Engineer: The target is a putative glutathione S-transferase from Ixodes scapularis: MRDVAETHGLGARSVQEAAQLKDLRQWAQELSTNLAIAITTNPASGCLLNNYRKNMGSMLEPWAEYLEGRQWVLGTRLTYVDFLLYEALNWHYELSPDALINHTVLMEYCERFREYPYRKKQSPHRHWR

The starting design is a 74-residue minibinder: MRRARRARRRQLRILIRILLESIRYYRSKGGKDPDDLREIERELRRVIRRFRSDDADDDEIYDELKSLFRRLLA

Folding the sequences together gives this model.
Amino acid sequence: MRDVAETHGLGARSVQEAAQLKDLRQWAQELSTNLAIAITTNPASGCLLNNYRKNMGSMLEPWAEYLEGRQWVLGTRLTYVDFLLYEALNWHYELSPDALINHTVLMEYCERFREYPYRKKQSPHRHWR
Amino acid sequence: MRRARRARRRQLRILIRILLESIRYYRSKGGKDPDDLREIERELRRVIRRFRSDDADDDEIYDELKSLFRRLLA
């Protein structure tokens, strides 16, 4: 992801940004990993998924708080971490829309990502929705 | 960035809460080996103590929480 992002201008532009993006990437990937683990439970161990779903709103809250006042995870510029976070948030929305709908900041962030022209320009032969 | 780190640590605390709630559920309802639950809880409490220390490495903490999360699935 990082190498491709640098080719498309979505990566760090300084040593400071590289450190920030590394930390933000880890944090964004944790959100996806937590959900992936929770949904791989077999039916007999559905307690873990059920507890994750009950706490999903709280699990998303730190990201909502962090994005308050920011267009993108790094601030005003779109980076590869936004692609990872959007994917994670979209996956959570598909599982439990109520958890995401109650976070206006996250809903607006996802809509901002979906409307961003960069995705359309980056893949002229593909249309992402 | 201090704000991102603080927010990530809040997420780690919520993951810890989910793990504790899940252990408590299984202990009450059964369905998992009690020896496994005791070992998982013991390891989780060690992770919590390290998480609270001033020099905690959040990446290492997460790796351990992830491992415990997977063990509860088994």
């Amino acid at each position: 992801m990082r190498d491709v992002a640098e080719t498309h201008g979505l990566g760090a532009r300084s040593v400071q940004e590289a450190a920030q993006l590394k930390d933000l990437r880890q944090w964004a990937q944790e959100l996806s990993t937590n959900l992936a683990i929770a949904i791989t439970t077999n039916p007999a161990s559905g307690c873990l998924l059920n507890n994750y779903r009950k706490n999903m709103g709280s699990m998303l809250e730190p990201w909502a708080e962090y994005l308050e006042g920011r267009q993108w995870v790094l601030g005003t510029r779109l980076t590869y971490v936004d692609f990872l976070l959007y994917e994670a948030l979209n996956w959570h929305y598909e599982l439990s829309p109520d958890a995401l709908i109650n976070h206006t900041v996250l809903m607006e962030y996802c809509e901002r990502f979906r409307e961003y022209p960069y995705r359309k320009k980056q893949s002229p032969h593909r249309h992402w929705r | 960035m201090r704000r991102a780190r603080r927010a990530r640590r809040r997420q780690l605390r919520i993951l810890i809460r989910i793990l504790l709630e899940s252990i408590r559920y299984y202990r009450s309802k059964g369905g998992k080996d009690p020896d496994d639950l005791r070992e998982i809880e013991r390891e989780l409490r060690r992770v919590i103590r390290r998480f609270r220390s001033d020099d905690a490495d959040d990446d290492e903490i997460y790796d351990e929480l992830k491992s415990l999360f997977r063990r509860l699935l088994a």

How does it sit?

Analyst: Both the complexes and the binding outcomes are computed, not measured. The binder's first helix runs along a largely helical surface. Its early turns lie by target W27, P62 and Y66, with binder R8 and R10 forming salt bridges to target E30 and E65, respectively. Later turns hydrogen-bond to target N51, N55 and S58 and reach C47. The third helix rests against target N34, I37 and L48. This design is our first baseline, the best so far, from which candidates are made.

Engineer: Rank A4->L + R10->T against the baseline: which binds more strongly?

Analyst: The baseline, by a wide predicted margin. In the first helix, leucine 4 trades target Y66 for D23 and W27. Threonine 10 still touches target P62 but cannot form the salt bridge to E65, and binder R3 loses its hydrogen bonds to the target backbone. Those polar losses may outweigh the new packing.

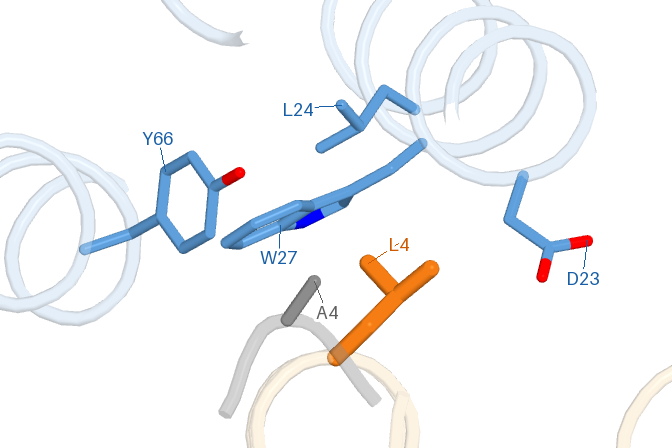
A4->L, with the old side chain gray, the new one orange, and target D23, L24, W27 and Y66 blue. In every panel, a dashed line is a polar contact in that particular model; a bond that most other predictions lack is treated as absent in the text.

Engineer: What is the net effect on binding of M1->W + A4->L?

Analyst: No net effect is predicted. Leucine 4 keeps target Y66 and adds D23 and L24, while tryptophan at the binder's tip only grazes target Q20, where methionine lies against Q20 and Y66. Gain and loss may cancel. Leucine being tolerated here casts suspicion on R10->T in the previous candidate.

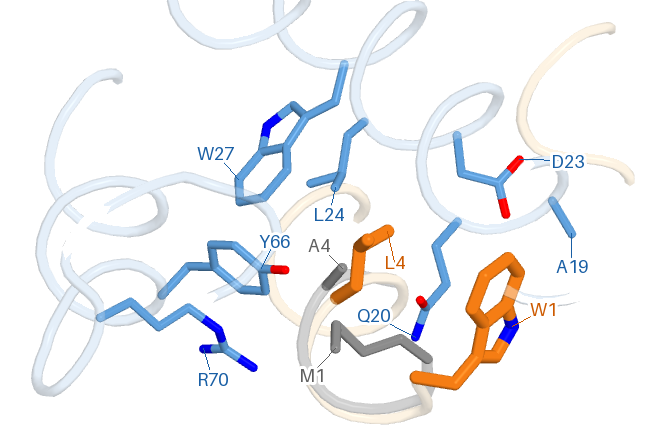
M1->W + A4->L near target Q20, D23, L24 and Y66.

Engineer: With Y62->R + F69->A, would you call the binder stronger or weaker?

Analyst: Weaker, in the prediction. Both sit in the third helix. Arginine 62 gains a salt bridge to target E30 but gives up tyrosine's packing and hydrogen bond with N34. Alanine 69 hardly reaches target I37 and L48, which phenylalanine covers. An added charge pair apparently cannot repay the loss of both rings.

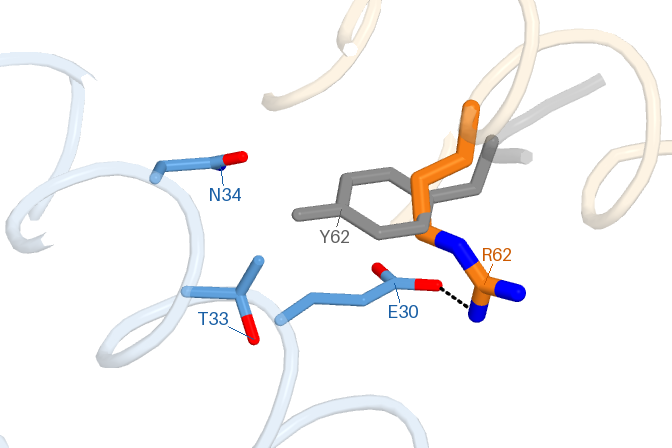
Y62->R beside target E30, T33 and N34.

Engineer: A7->L + R8->M + R10->I + K66->E: keep or toss?

Analyst: Either, as predicted binding is about the same, so the baseline stays. The binder sits differently, though. Leucine 7 has no stable partner, positions 8 and 10 exchange their salt bridges for glancing contacts with target P43, E94 and L95, and position 66 moves from target T33 and I37 to T40. That says little about these replacements in the original pose.

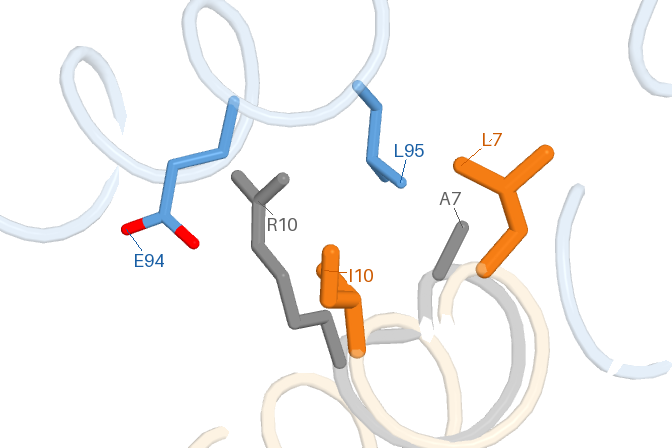
R10->I and A7->L with target E94 and L95, the old binder overlaid on the new pose.

Engineer: Weaker or stronger: the binder with Q11->M + R46->E?

Analyst: Much weaker, as modelled. Methionine 11 lies against target W27, E30 and M59 but loses glutamine's hydrogen bond to W27. Position 46, in the second helix, has no lasting target contact either way. The missing hydrogen bond is the likelier cause, although the charge reversal could act indirectly.

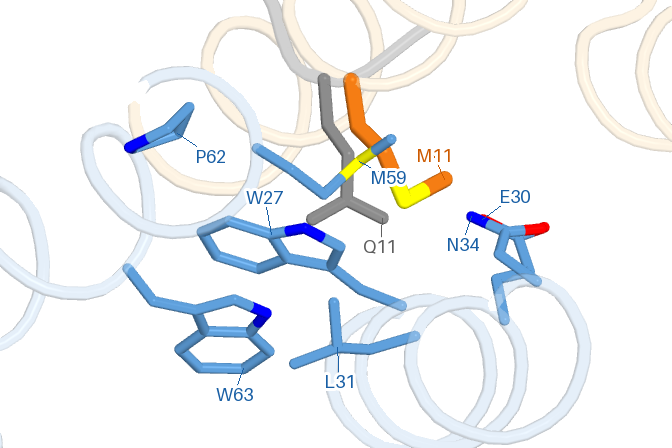
Q11->M among target W27, E30, M59 and P62.

Engineer: How should R10->G + S22->T rank against the baseline?

Analyst: Far below it in predicted binding. Threonine 22 preserves the hydrogen bond to target N51 and adds contact with L48. Glycine 10 loses the bridge to target E65 and most contact with P62. Glycine also tends to destabilize helices, which may compound the loss.

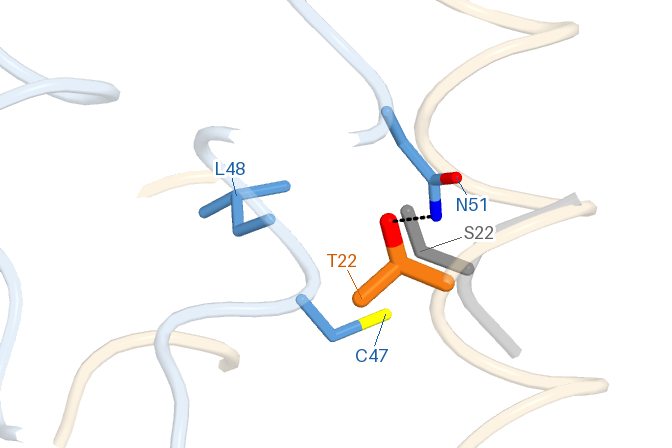
S22->T beside target C47, L48 and N51.

Engineer: Which binds more strongly, A4->M + A7->L or the baseline?

Analyst: The candidate is predicted to be stronger and becomes the baseline. Methionine 4 leaves target Y66 for D23, L24 and W27. Leucine 7 keeps alanine's contacts with target W27 and P62 and extends to E65 and Y66. Larger nonpolar side chains seem to cover this partly aromatic patch better, though the credit belongs to the pair.

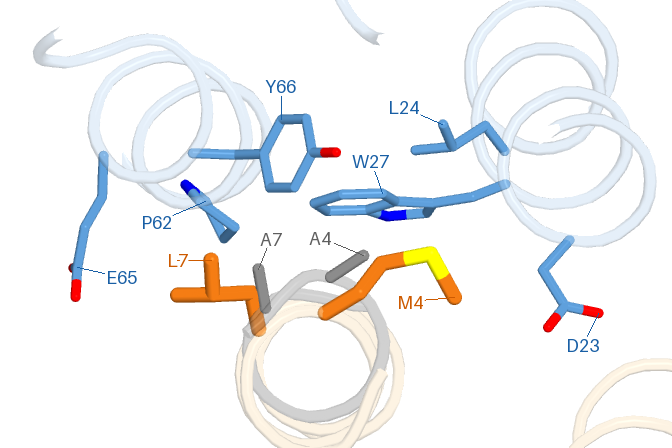
A4->M + A7->L against target D23, L24, W27, P62, E65 and Y66.

Engineer: What is the net effect of R3->F + R8->L + K66->V + F69->W?

Analyst: A large predicted loss. The binder cannot be placed reliably, so its new contacts are unknown. In the baseline, binder R3 bonds to the backbone of target E65, binder R8 pairs with target E30, and positions 66 and 69 share target I37. Removing positive charges while enlarging a packed ring could unsettle both contacting helices.

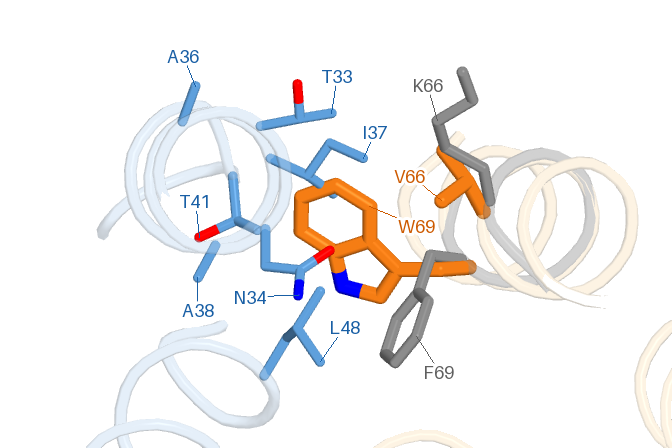
F69->W and K66->V overlaid on the earlier pose, near target T33, N34, I37 and L48.

Engineer: Would R10->D + E21->R make a stronger or weaker binder?

Analyst: A far weaker one is expected, with no dependable pose. Both replacements reverse a charge. Aspartate 10 would face target E65, arginine's former partner, and probably be repelled, while arginine 21 might disturb the hydrogen bond that glutamate makes to target N55.

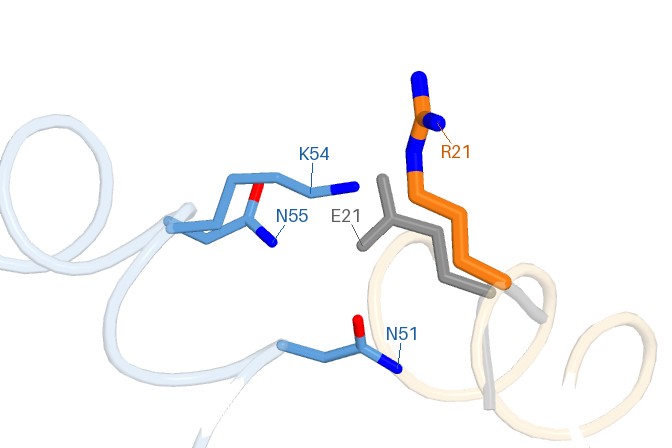
E21->R overlaid on the earlier pose, near target N51, K54 and N55.

Engineer: L7->R + Q11->F: keep or toss?

Analyst: Toss; predicted binding falls sharply, and the placement is uncertain. Arginine would bring charge where leucine lies against target W27, P62 and Y66. Phenylalanine cannot reproduce glutamine's hydrogen bonds to target W27 and the M59 backbone. Either could be responsible.

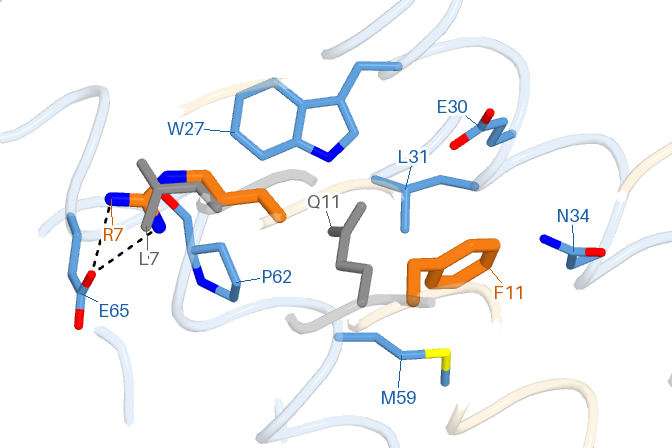
L7->R + Q11->F with target W27, M59, P62 and E65.

Engineer: Weaker or stronger with M4->Y + Y25->L + R70->Q + L73->I?

Analyst: Neither, by prediction, so none carries forward. Tyrosine 4 keeps methionine's partners and adds a hydrogen bond to the backbone of target D23. Leucine 25 retains target C47 and adds N51. In the third helix, glutamine 70 settles against target I37, and isoleucine 73 trades target T41 for I37 and T40. These positions appear accommodating when their packing survives.

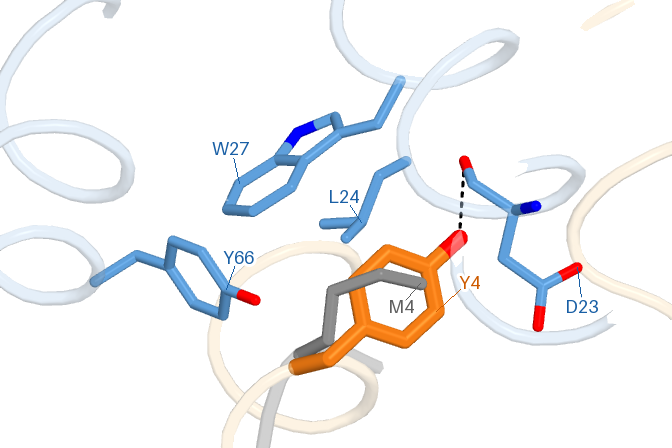
M4->Y beside target D23, L24, W27 and Y66.

Engineer: Where does I14->A + Y25->D + G31->L + D57->S rank against the baseline?

Analyst: Above it in predicted binding, and all four enter the baseline. Alanine 14 actually loosens contact with target S58 and M59. However, aspartate 25 keeps target C47 and adds a hydrogen bond to N51, leucine 31 brings a loop onto target S45, and binder K29 now meets target C47. Loop position 57 still has no regular partner. The wider contact around the first helix's end may explain the gain, but no replacement is isolated.

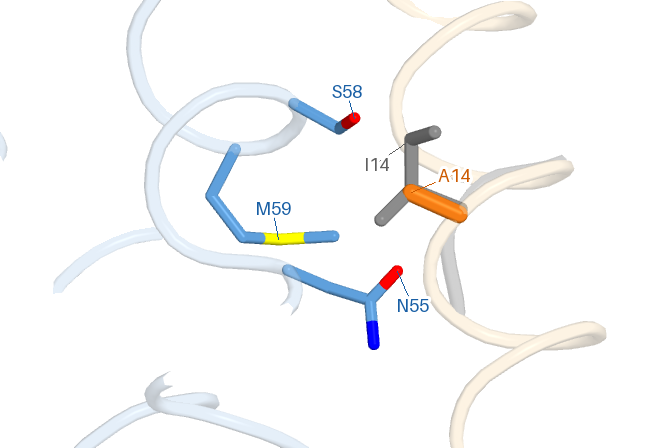
I14->A opposite target N55, S58 and M59.

Engineer: What does M4->K + Q11->W do to binding overall?

Analyst: It brings a large predicted loss. Lysine 4 keeps target L24 and W27 but drops D23. Tryptophan 11 still bonds to the backbone of target M59, yet exchanges W27 for E30 and N34. Binder R8 also comes off target W27, suggesting that the bulky ring disrupts the fit there.

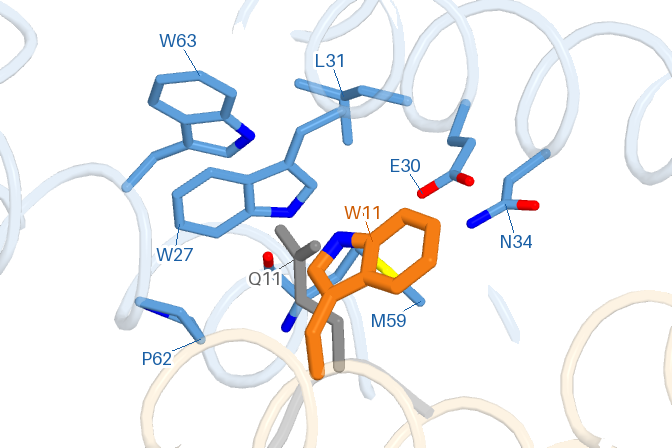
Q11->W among target W27, E30, N34, M59 and P62.

Engineer: Would you call Q11->M + R17->I + D25->S + R70->K stronger or weaker?

Analyst: Weaker, as computed. Methionine 11 again packs without glutamine's hydrogen bonds, and isoleucine 17 loses arginine's bonds to target N55 and S58. Serine 25 preserves aspartate's contacts, and lysine 70 leans more closely on target I37. The lost polar contacts along the first helix are the probable cost.

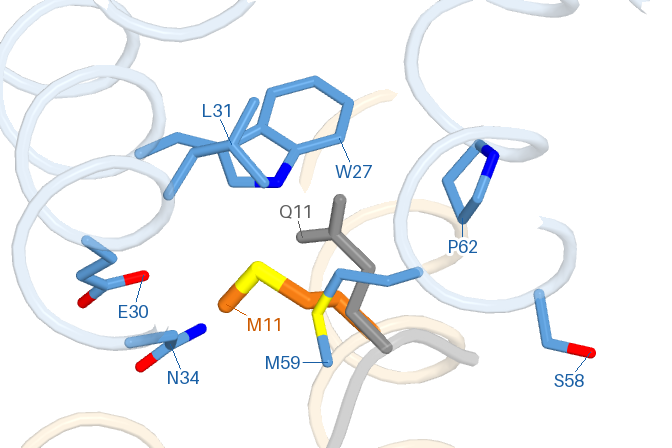
Q11->M near target W27, E30, S58 and M59.

Engineer: Keep or toss L7->E + I18->L + S22->D + K29->E?

Analyst: Toss; modelled binding is much worse. Glutamate 7 loses target Y66 and sits near the like charge of E65. Leucine 18 loses target N55, glutamate 29 only brushes target C47, and aspartate 22 keeps the bond to target N51. Repulsion and thinner packing plausibly combine.

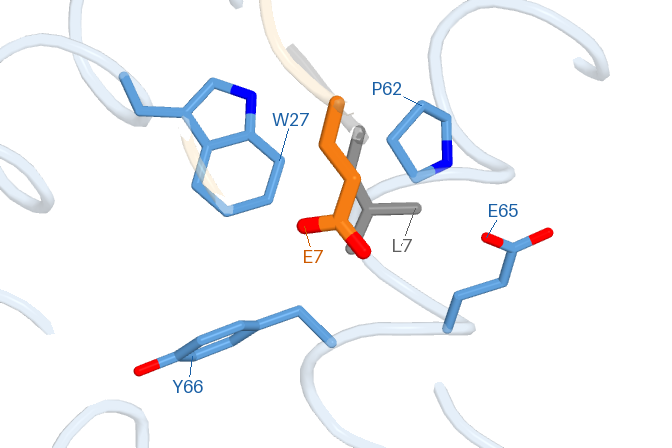
L7->E beside target W27, P62, E65 and Y66.

Engineer: Is the binder weaker or stronger with R3->G + M4->R + R10->K + D54->E?

Analyst: Neither; predicted binding is comparable, and the baseline stands. Glycine 3 loses a backbone hydrogen bond to target E65 but also removes a like charge near target R70. Arginine 4 still lies along target L24 and W27 while pairing with D23. Lysine 10 gives up target E61 but keeps the E65 bridge, so another positive side chain seems to serve. Loop position 54 stays off the interface.

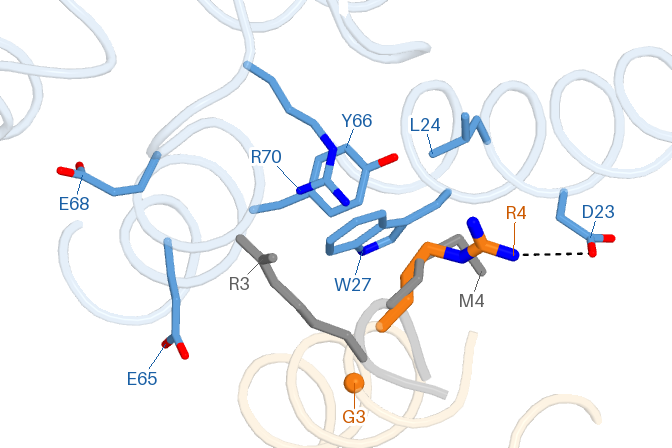
M4->R and R3->G near target D23, L24, W27, E65 and R70.

Engineer: How should R6->H + R17->K + I18->M + Y62->W be ranked?

Analyst: Below the baseline in predicted binding. Histidine 6 loses a salt bridge to target E65, and lysine 17 bonds to target N55 but no longer S58. Methionine 18 adds target L48, while tryptophan 62 retains the bond to target N34. Binder Q11 also shifts away from target M59. The added packing seems not to offset the disturbed polar contacts.

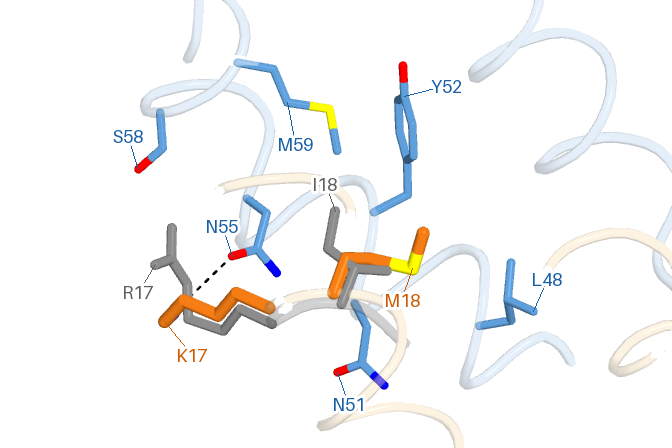
I18->M and R17->K against target L48, N51, Y52, N55 and S58.

Engineer: Rank I18->R + E21->K + Y26->R + L31->I against the baseline: which is stronger?

Analyst: The baseline is predicted to be far stronger, and the candidate has no trustworthy pose. Arginines replace side chains that rest on target N51, Y52, N55 and C47, lysine replaces a hydrogen-bond partner of target N55, and isoleucine alters the loop at target S45. Crowding positive charge onto this mostly uncharged patch may be costly, but there are no new contacts to confirm it.

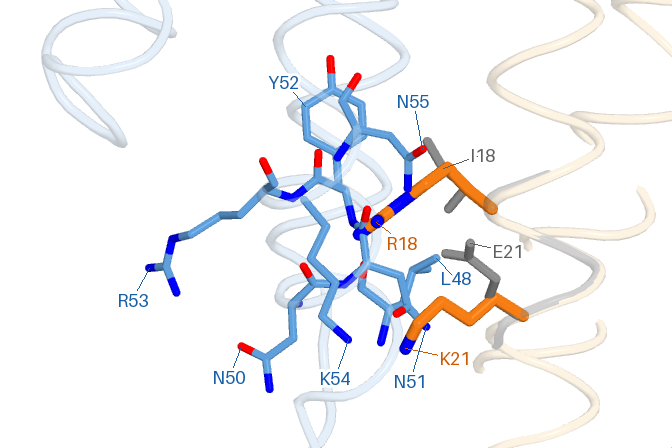
I18->R and E21->K overlaid on the earlier pose, near target N51, Y52, K54 and N55.

Engineer: Which design is best overall?

Analyst: The one with A4->M + A7->L + I14->A + Y25->D + G31->L + D57->S, which has a confidently modelled interface and far better predicted binding than the start: MRRMRRLRRRQLRALIRILLESIRDYRSKGLKDPDDLREIERELRRVIRRFRSDDASDDEIYDELKSLFRRLLA

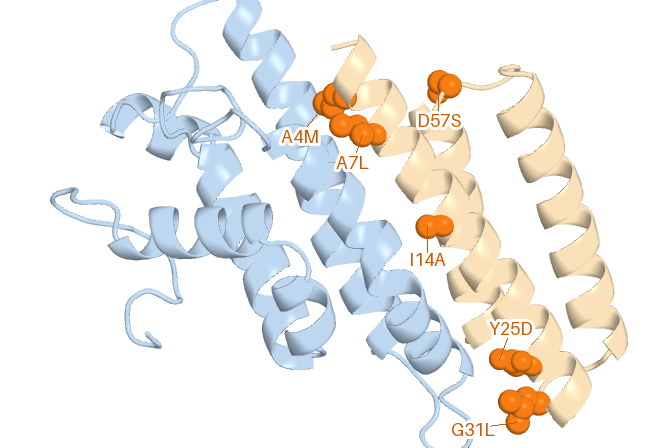
The final complex, with the target pale blue, the binder pale orange, and side chains that differ from the start as orange spheres.

Engineer: What does this target want from a binder?

Analyst: The predictions favor a long first helix that mixes packing with specific polar contacts, though every lesson comes from grouped replacements. Around target L24, W27, P62 and Y66, they favor leucine at binder position 7 and a long side chain at 4, where methionine, tyrosine and arginine all appear workable. Positive residues at binder 6, 8 and 10 meet target E30, E61 and E65. Glutamine suits position 11, bonding to target W27 and M59; every candidate replacing it fares worse.

Farther along, they favor hydrogen-bonding side chains at binder 17, 21, 22 and 25 for target N51, N55 and S58, with nonpolar ones at 18 and 31. Position 14 can be small. On the third helix, aromatic residues at 62 and 69 cover target N34, I37 and L48.

They argue against acids at binder 7 or 10 near target E65, hydrophobic replacements at 11, clustered positive charge at 18, 21 and 26, and stripping those third-helix rings.